# Reading a minibinder's interface with TusA

The starting design is a helical minibinder of 66 residues that rests its second and third helices against the bacterial sulfurtransferase TusA.

Target sequence: MQNNPEKNEIMYDDTLDCTGLYCPVPIFETRKKIDDMESGKILKLIADDPASEEDIGAWSKTTGNKLLKIEKDRDRFIFYIRKS

Starting design: SPQEAREAAAEIELRRLLRRAEAGDPDIERDFLAFLKRNPFPRPETPRQRRNLALRRAILRIIEGL

Here is the predicted structure of the unmutated complex.
Amino acid sequence: MQNNPEKNEIMYDDTLDCTGLYCPVPIFETRKKIDDMESGKILKLIADDPASEEDIGAWSKTTGNKLLKIEKDRDRFIFYIRKS
Amino acid sequence: SPQEAREAAAEIELRRLLRRAEAGDPDIERDFLAFLKRNPFPRPETPRQRRNLALRRAILRIIEGL
């Protein structure tokens, strides 16, 4: 675990920073990263493309990778995704 | 303007890519990725930029099975 688990934080195993990238790039980068991860591991994905919330949500449902939480941090989204 | 001309040409190519995706072209992901490398897209603010976003999203959904 790469983070302190105190006070509502999701523990995560890897990160991917897609700030400044717009549809469809964050989806392709997320697929690449998740494909290289072990089942059950959690990715922290950071994106500032407004389309990412809808696109990551749909991608998660279709692929079976579980979207655990979405946080909004200023003008960014943070997604926590568990590889199925 | 040069930017408007680039965006108009990109829209034409995106419509061609979408038709290829709908037809099940096996090279569509490779060619869409190459297109994206050649055509950086800004935050969509104009009607054309929003149309280009919608085209990219439609192609993505076909490629990813969404």

Binder helix 2 covers TusA's P24 and F28 and pairs with its R31. Helix 3 runs past TusA's C23 and I27 and meets its acidic E54 and D55. From the connecting loop, binder R43 touches TusA's Y22.

All structures and outcomes here are computed predictions, and none comes from an experiment. Each variant is built on the best design so far, the incumbent, and compared with it.

## 1. R56K+R57V

Can lysine and valine replace R56, which hydrogen-bonds to target C23's backbone, and R57, which forms salt bridges with target E54 and D55?

The modelled interaction gets much weaker, and the binder cannot be placed reliably. Valine cannot form salt bridges and lysine offers fewer hydrogen bonds, so either substitution could be responsible.

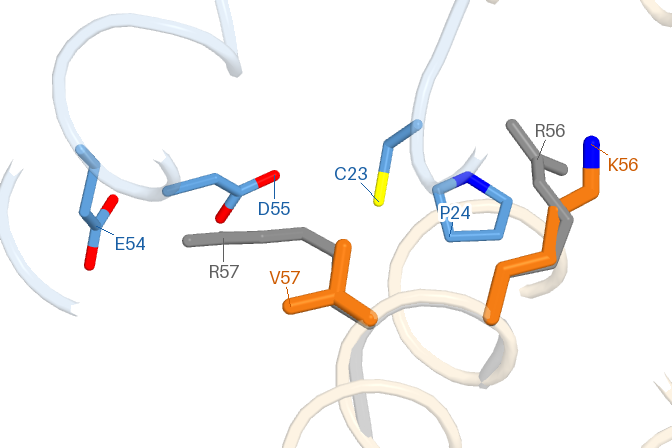
R56K+R57V laid onto the incumbent's pose near target C23, P24, E54 and D55, with old side chains gray, new ones orange and target residues blue. In every panel, a dashed line is a polar contact in that particular model; the text counts only contacts that most of the models share.

## 2. E29D

What happens when E29, the salt-bridge partner of target R31, is shortened to aspartate?

This is predicted to weaken binding, leaving the binder's position uncertain. The charge is unchanged, so reach probably matters.

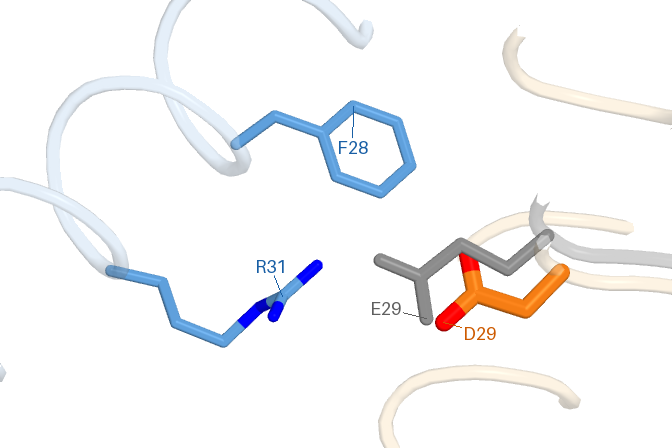
E29D beside target F28 and R31.

## 3. F32W

F32 lies against target P24 and F28, so how does a larger ring fare?

The modelled interface deteriorates, with no dependable arrangement emerging. Tryptophan may be too bulky for this patch.

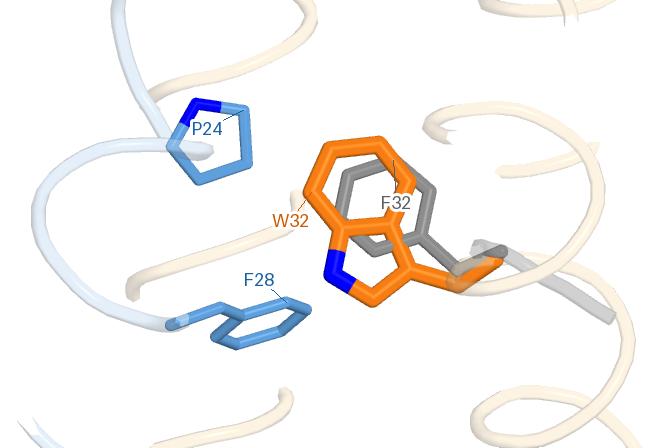
F32W beside target P24 and F28.

## 4. F32R+L53V

What if arginine replaces F32 over target P24 and F28, while valine replaces L53 against target C23?

The pair is predicted to diminish binding sharply, and the complex is poorly defined. A charge on a nonpolar patch is a plausible cost, though valine may contribute.

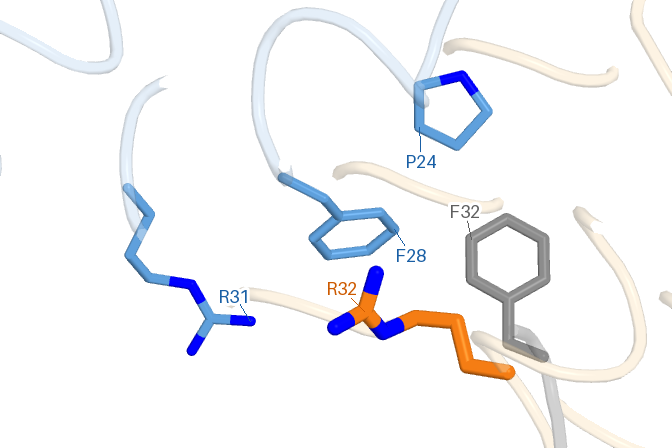
F32R laid onto the incumbent's pose near target P24, F28 and R31.

## 5. E64R+G65A

E64 touches target I27 and pairs with target R31, while G65 grazes target T62. How do arginine and alanine compare?

The modelled interaction gets far weaker, without a trustworthy placement. Arginine may repel target R31, and alanine may restrict the backbone where the helix ends.

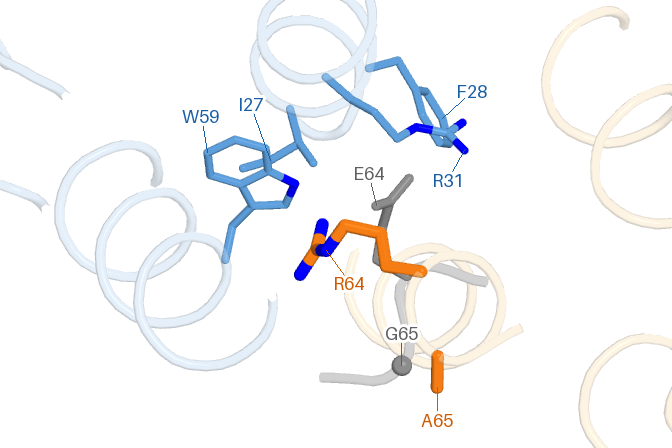
E64R+G65A laid onto the incumbent's pose near target I27, F28, R31 and W59.

## 6. R57M+E64L

Can nonpolar side chains stand in for R57, paired with target E54 and D55, and E64, paired with target R31?

The modelled interface deteriorates badly, and no clear geometry remains. Removing salt bridges at both positions probably costs more than nonpolar contact repays.

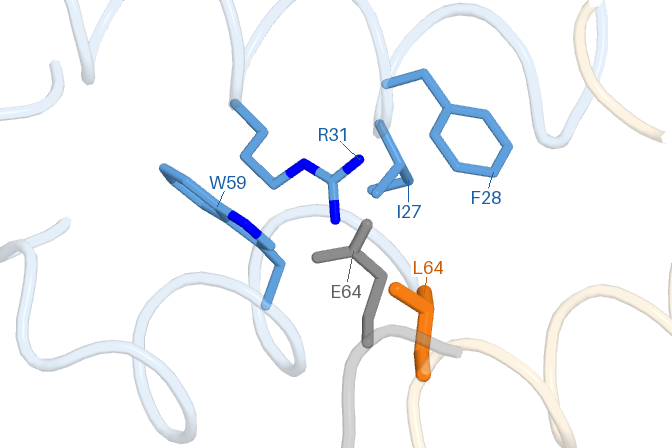
E64L among target I27, F28, R31 and W59.

## 7. L36V+E64Q

What follows from trimming L36, which touches target P24 and F28, and neutralizing E64, which meets target I27 and R31?

The pair is predicted to strengthen binding and is carried forward. V36 keeps contact with target P24, while Q64 hydrogen-bonds to target D55's backbone and leans on target W59. Elsewhere, binder P44 reaches target Y22, and binder R56 loses its backbone hydrogen bond. Position 64 evidently can do without its salt bridge, but neither substitution can be credited alone.

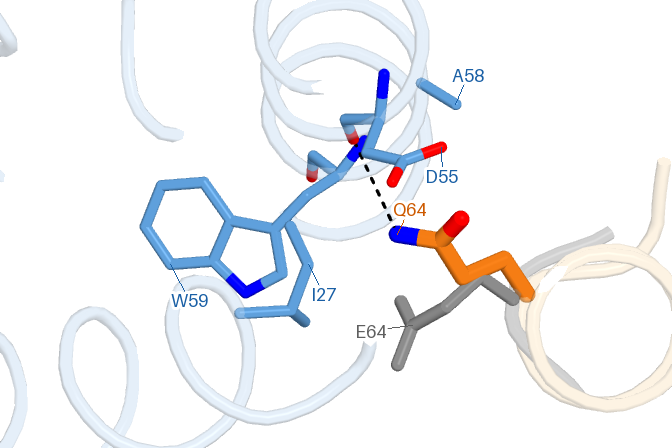
E64Q near target I27, D55, A58 and W59, with the old binder laid onto the new pose.

## 8. R56W

R56 now rests against target C23 and P24. Can tryptophan take its place?

The modelled interaction gets much weaker, and the binder finds no settled position. A broad, rigid ring may not fit where slender, flexible arginine does.

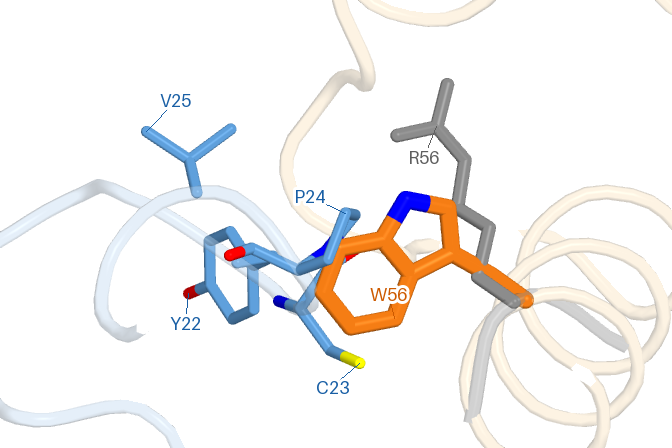
R56W laid onto the incumbent's pose near target Y22, C23, P24 and V25.

## 9. L53Y

L53 now only brushes target Y22 and C23. What does tyrosine do here?

It is predicted to boost binding and joins the incumbent. Y53 lies against target Y22 and D49, hydrogen-bonding to that aspartate and to target A51's backbone. Its length and hydroxyl probably let it engage a polar patch that leucine cannot. Binder Q64 also shifts its hydrogen bond to target W59's backbone.

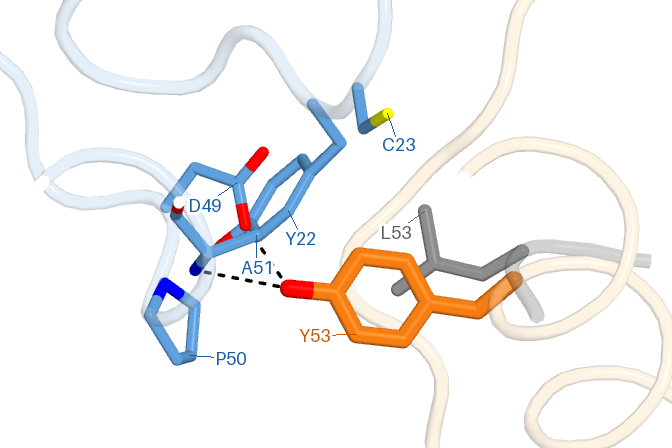
L53Y among target Y22, C23, D49, P50 and A51.

## 10. F32V

What if the ring of F32, against target P24 and F28, gives way to a small valine?

The modelled interface improves, and F32V is kept. V32 retains target F28, while binder E29 gains contact with that ring, binder V36 reaches target V25, and binder R43 hydrogen-bonds to target D48's backbone. Less bulk may let the binder settle more snugly, consistent with the tryptophan result.

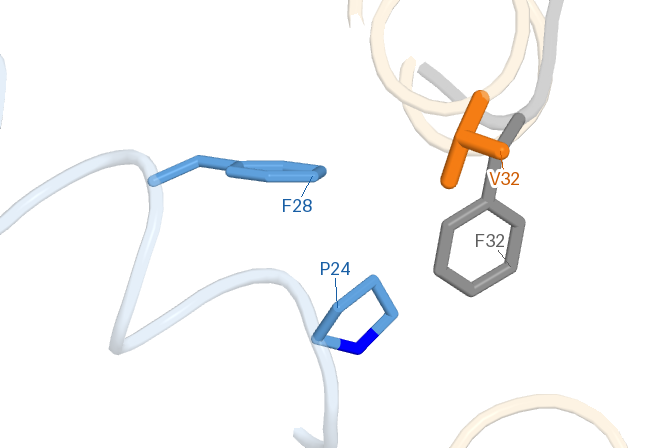
F32V beside target P24 and F28.

## 11. Y53H+Q64M

Y53 hydrogen-bonds to target D49 and A51, and Q64 currently meets target D55 and W59. How do histidine and methionine compare?

The modelled interaction gets stronger, making this variant the incumbent. H53 keeps the hydrogen bond to target D49, and M64 nestles against target I27, F28 and R31. Binder R43 gains a salt bridge to target D48, while binder R61 loses its own to target E54. Flexible, nonpolar methionine plausibly suits its surroundings, although its effect cannot be separated from histidine's.

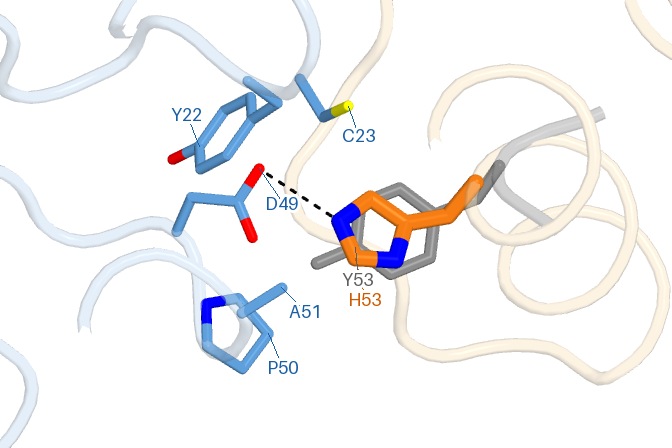
Y53H among target Y22, C23, D49, P50 and A51.

## 12. V36I+R56Y

V36 touches target P24 and V25, and R56 again hydrogen-bonds to target C23's backbone. What do isoleucine and tyrosine bring?

Together they are predicted to weaken binding greatly, leaving the complex unresolved. A ring at position 56 is the likelier cause, given R56W, but isoleucine is not cleared.

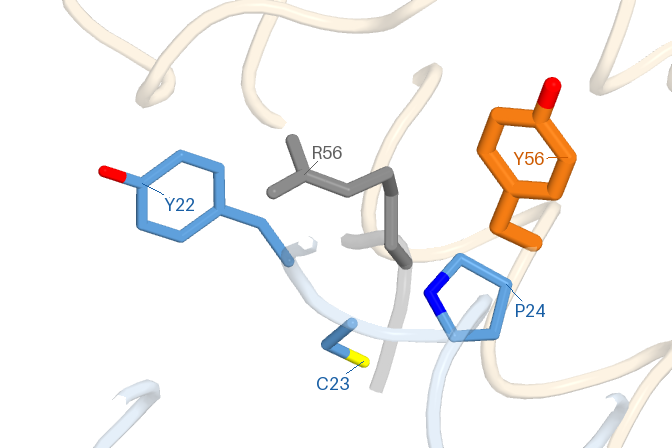
R56Y beside target Y22, C23 and P24.

## 13. P44D

In the binder's loop, P44 now sits against target P50. What happens with aspartate?

The modelled interface deteriorates severely. D44 makes no lasting contact, and binder R43 loses its hold on target Y22 and on target D48's backbone. Proline may brace the loop, and an added negative charge may be unwelcome near target D48 and D49.

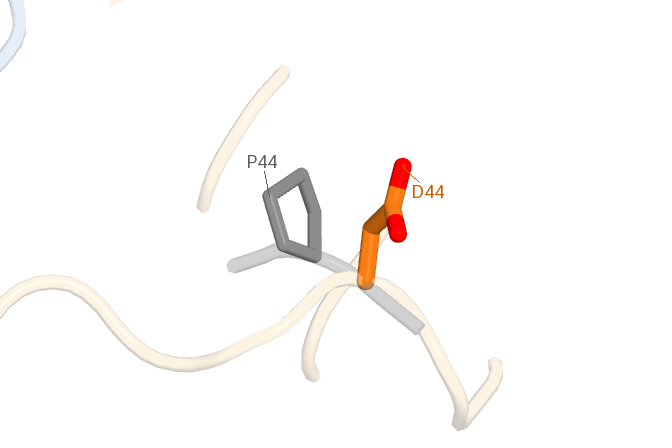
P44D with the old binder laid onto the new pose and no target residue close enough to draw.

## 14. L60F

L60 fits against target C23, P24 and I27. How does phenylalanine fare?

It is predicted to diminish binding. F60 keeps those partners and adds target D55, but binder M64 loses target I27. The ring may crowd its neighbor one helical turn away.

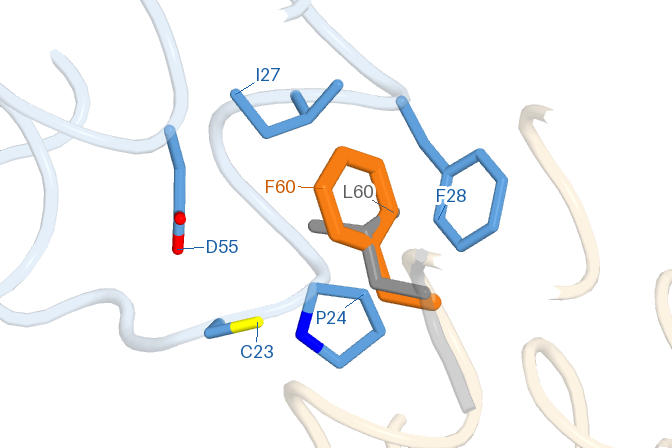
L60F among target C23, P24, I27, F28 and D55.

## 15. R57Y

Can tyrosine replace R57, which touches target C23 and A51 and pairs with target E54 and D55?

The modelled interaction gets far weaker, with no reliable docking. This lone substitution suggests that positive charge facing the acidic pair matters.

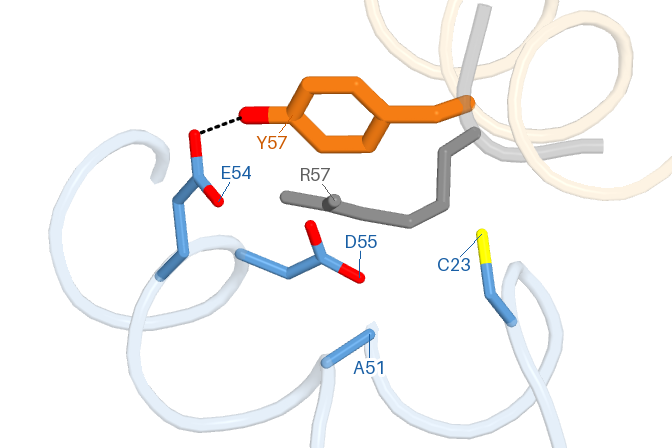
R57Y beside target C23, A51, E54 and D55.

## 16. L60V

What if L60, against target C23, P24 and I27, shrinks to valine?

Predicted binding is about the same, and the incumbent stays. V60 reaches the same partners, so a smaller aliphatic side chain seems sufficient.

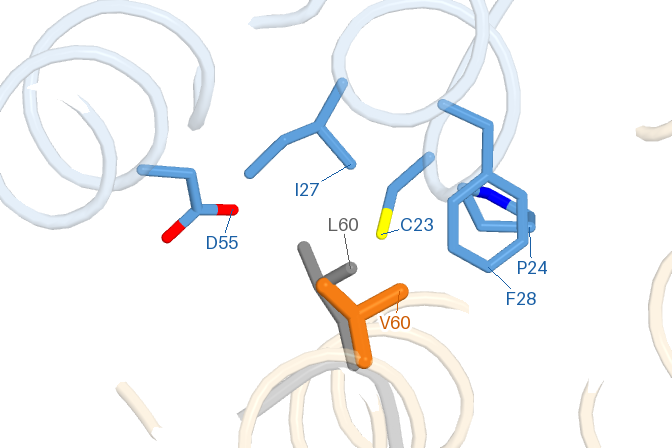
L60V among target C23, P24, I27, F28 and D55.

## 17. R61H

R61 no longer has a consistent partner on TusA. Does histidine change anything?

The modelled interaction is essentially unchanged, so R61 remains. H61 hydrogen-bonds to target D55, but the added contact brings no evident benefit.

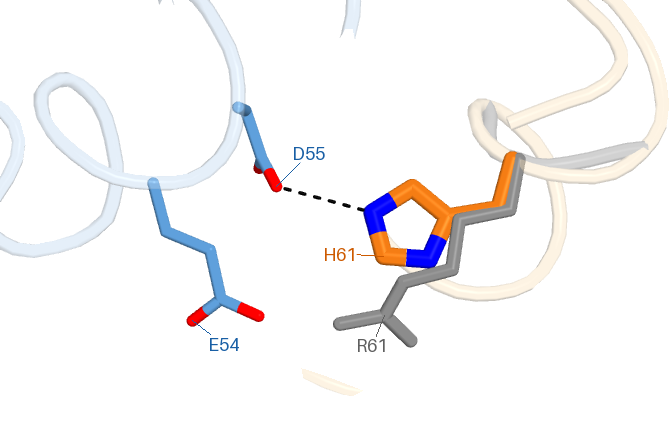
R61H beside target E54 and D55.

## 18. H53I+L66M

H53 hydrogen-bonds to target D49, and L66 touches target A58 and T62. How do isoleucine and methionine perform?

The pair is predicted to diminish binding steeply. I53 merely grazes target C23, and binder R43 loses target Y22 and D48, although M66 spreads over target D55, A58 and W59. The lost polar contacts are the likely cost, but neither substitution is tested alone.

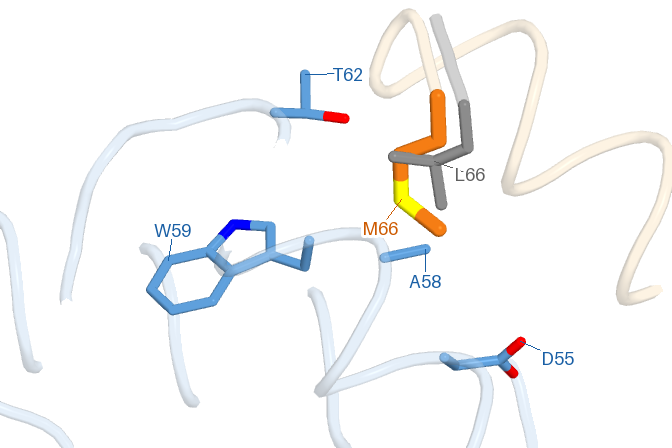
L66M among target D55, A58, W59 and T62.

## 19. H53Y+R57Y

What if tyrosines replace both H53, bonded to target D49, and R57, paired with target E54 and D55?

The modelled interface deteriorates greatly. Y53 still hydrogen-bonds to target D49, and Y57 does so to target E54, but position 57's salt bridges vanish and the binder's loop loses contacts. As with R57Y alone, a hydroxyl seems a poor replacement for charge.

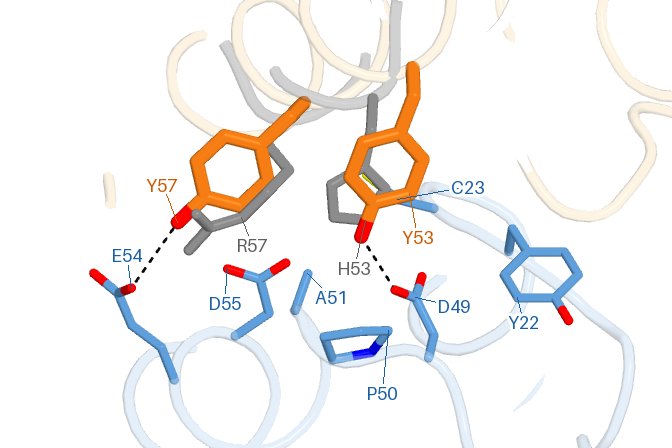
H53Y+R57Y among target Y22, C23, D49, P50, A51, E54 and D55.

## What TusA wants from a binder

The best design is variant 11, which carries F32V+L36V+L53H+E64M and is predicted to bind far more strongly than the start, with a confidently modelled interface.

Best design: SPQEAREAAAEIELRRLLRRAEAGDPDIERDVLAFVKRNPFPRPETPRQRRNHALRRAILRIIMGL

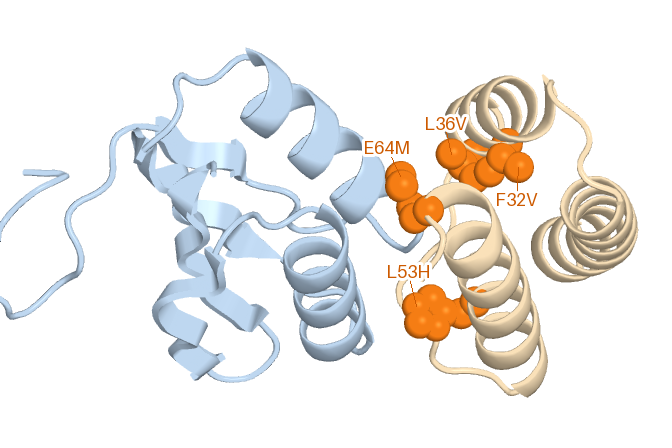
The whole final complex, with TusA pale blue, the binder pale orange and side chains that differ from the start as orange spheres.

The predictions favor positive charges and hydrogen-bond donors facing TusA's acidic residues: binder R57 at target E54 and D55, binder R43 at target D48, and histidine or tyrosine at binder position 53 for target D49. They also favor keeping binder R56 against target C23, binder P44 in the loop, and the full reach of binder E29 toward target R31.

Over TusA's nonpolar P24, V25, I27 and F28, they favor modest or flexible hydrophobic side chains on the binder: valine at 32 and leucine or valine at 60, alongside L33 and I63. Valine at 36 and methionine at 64 fit this pattern, though each arrives with another substitution. Binder L66 covers target A58 and T62, while position 61 accepts either arginine or histidine.

The predictions argue against aromatic rings at binder positions 32, 56, 57 and 60, aspartate at 29 or 44, and combinations that strip the polar group from 53 or the charge from 57.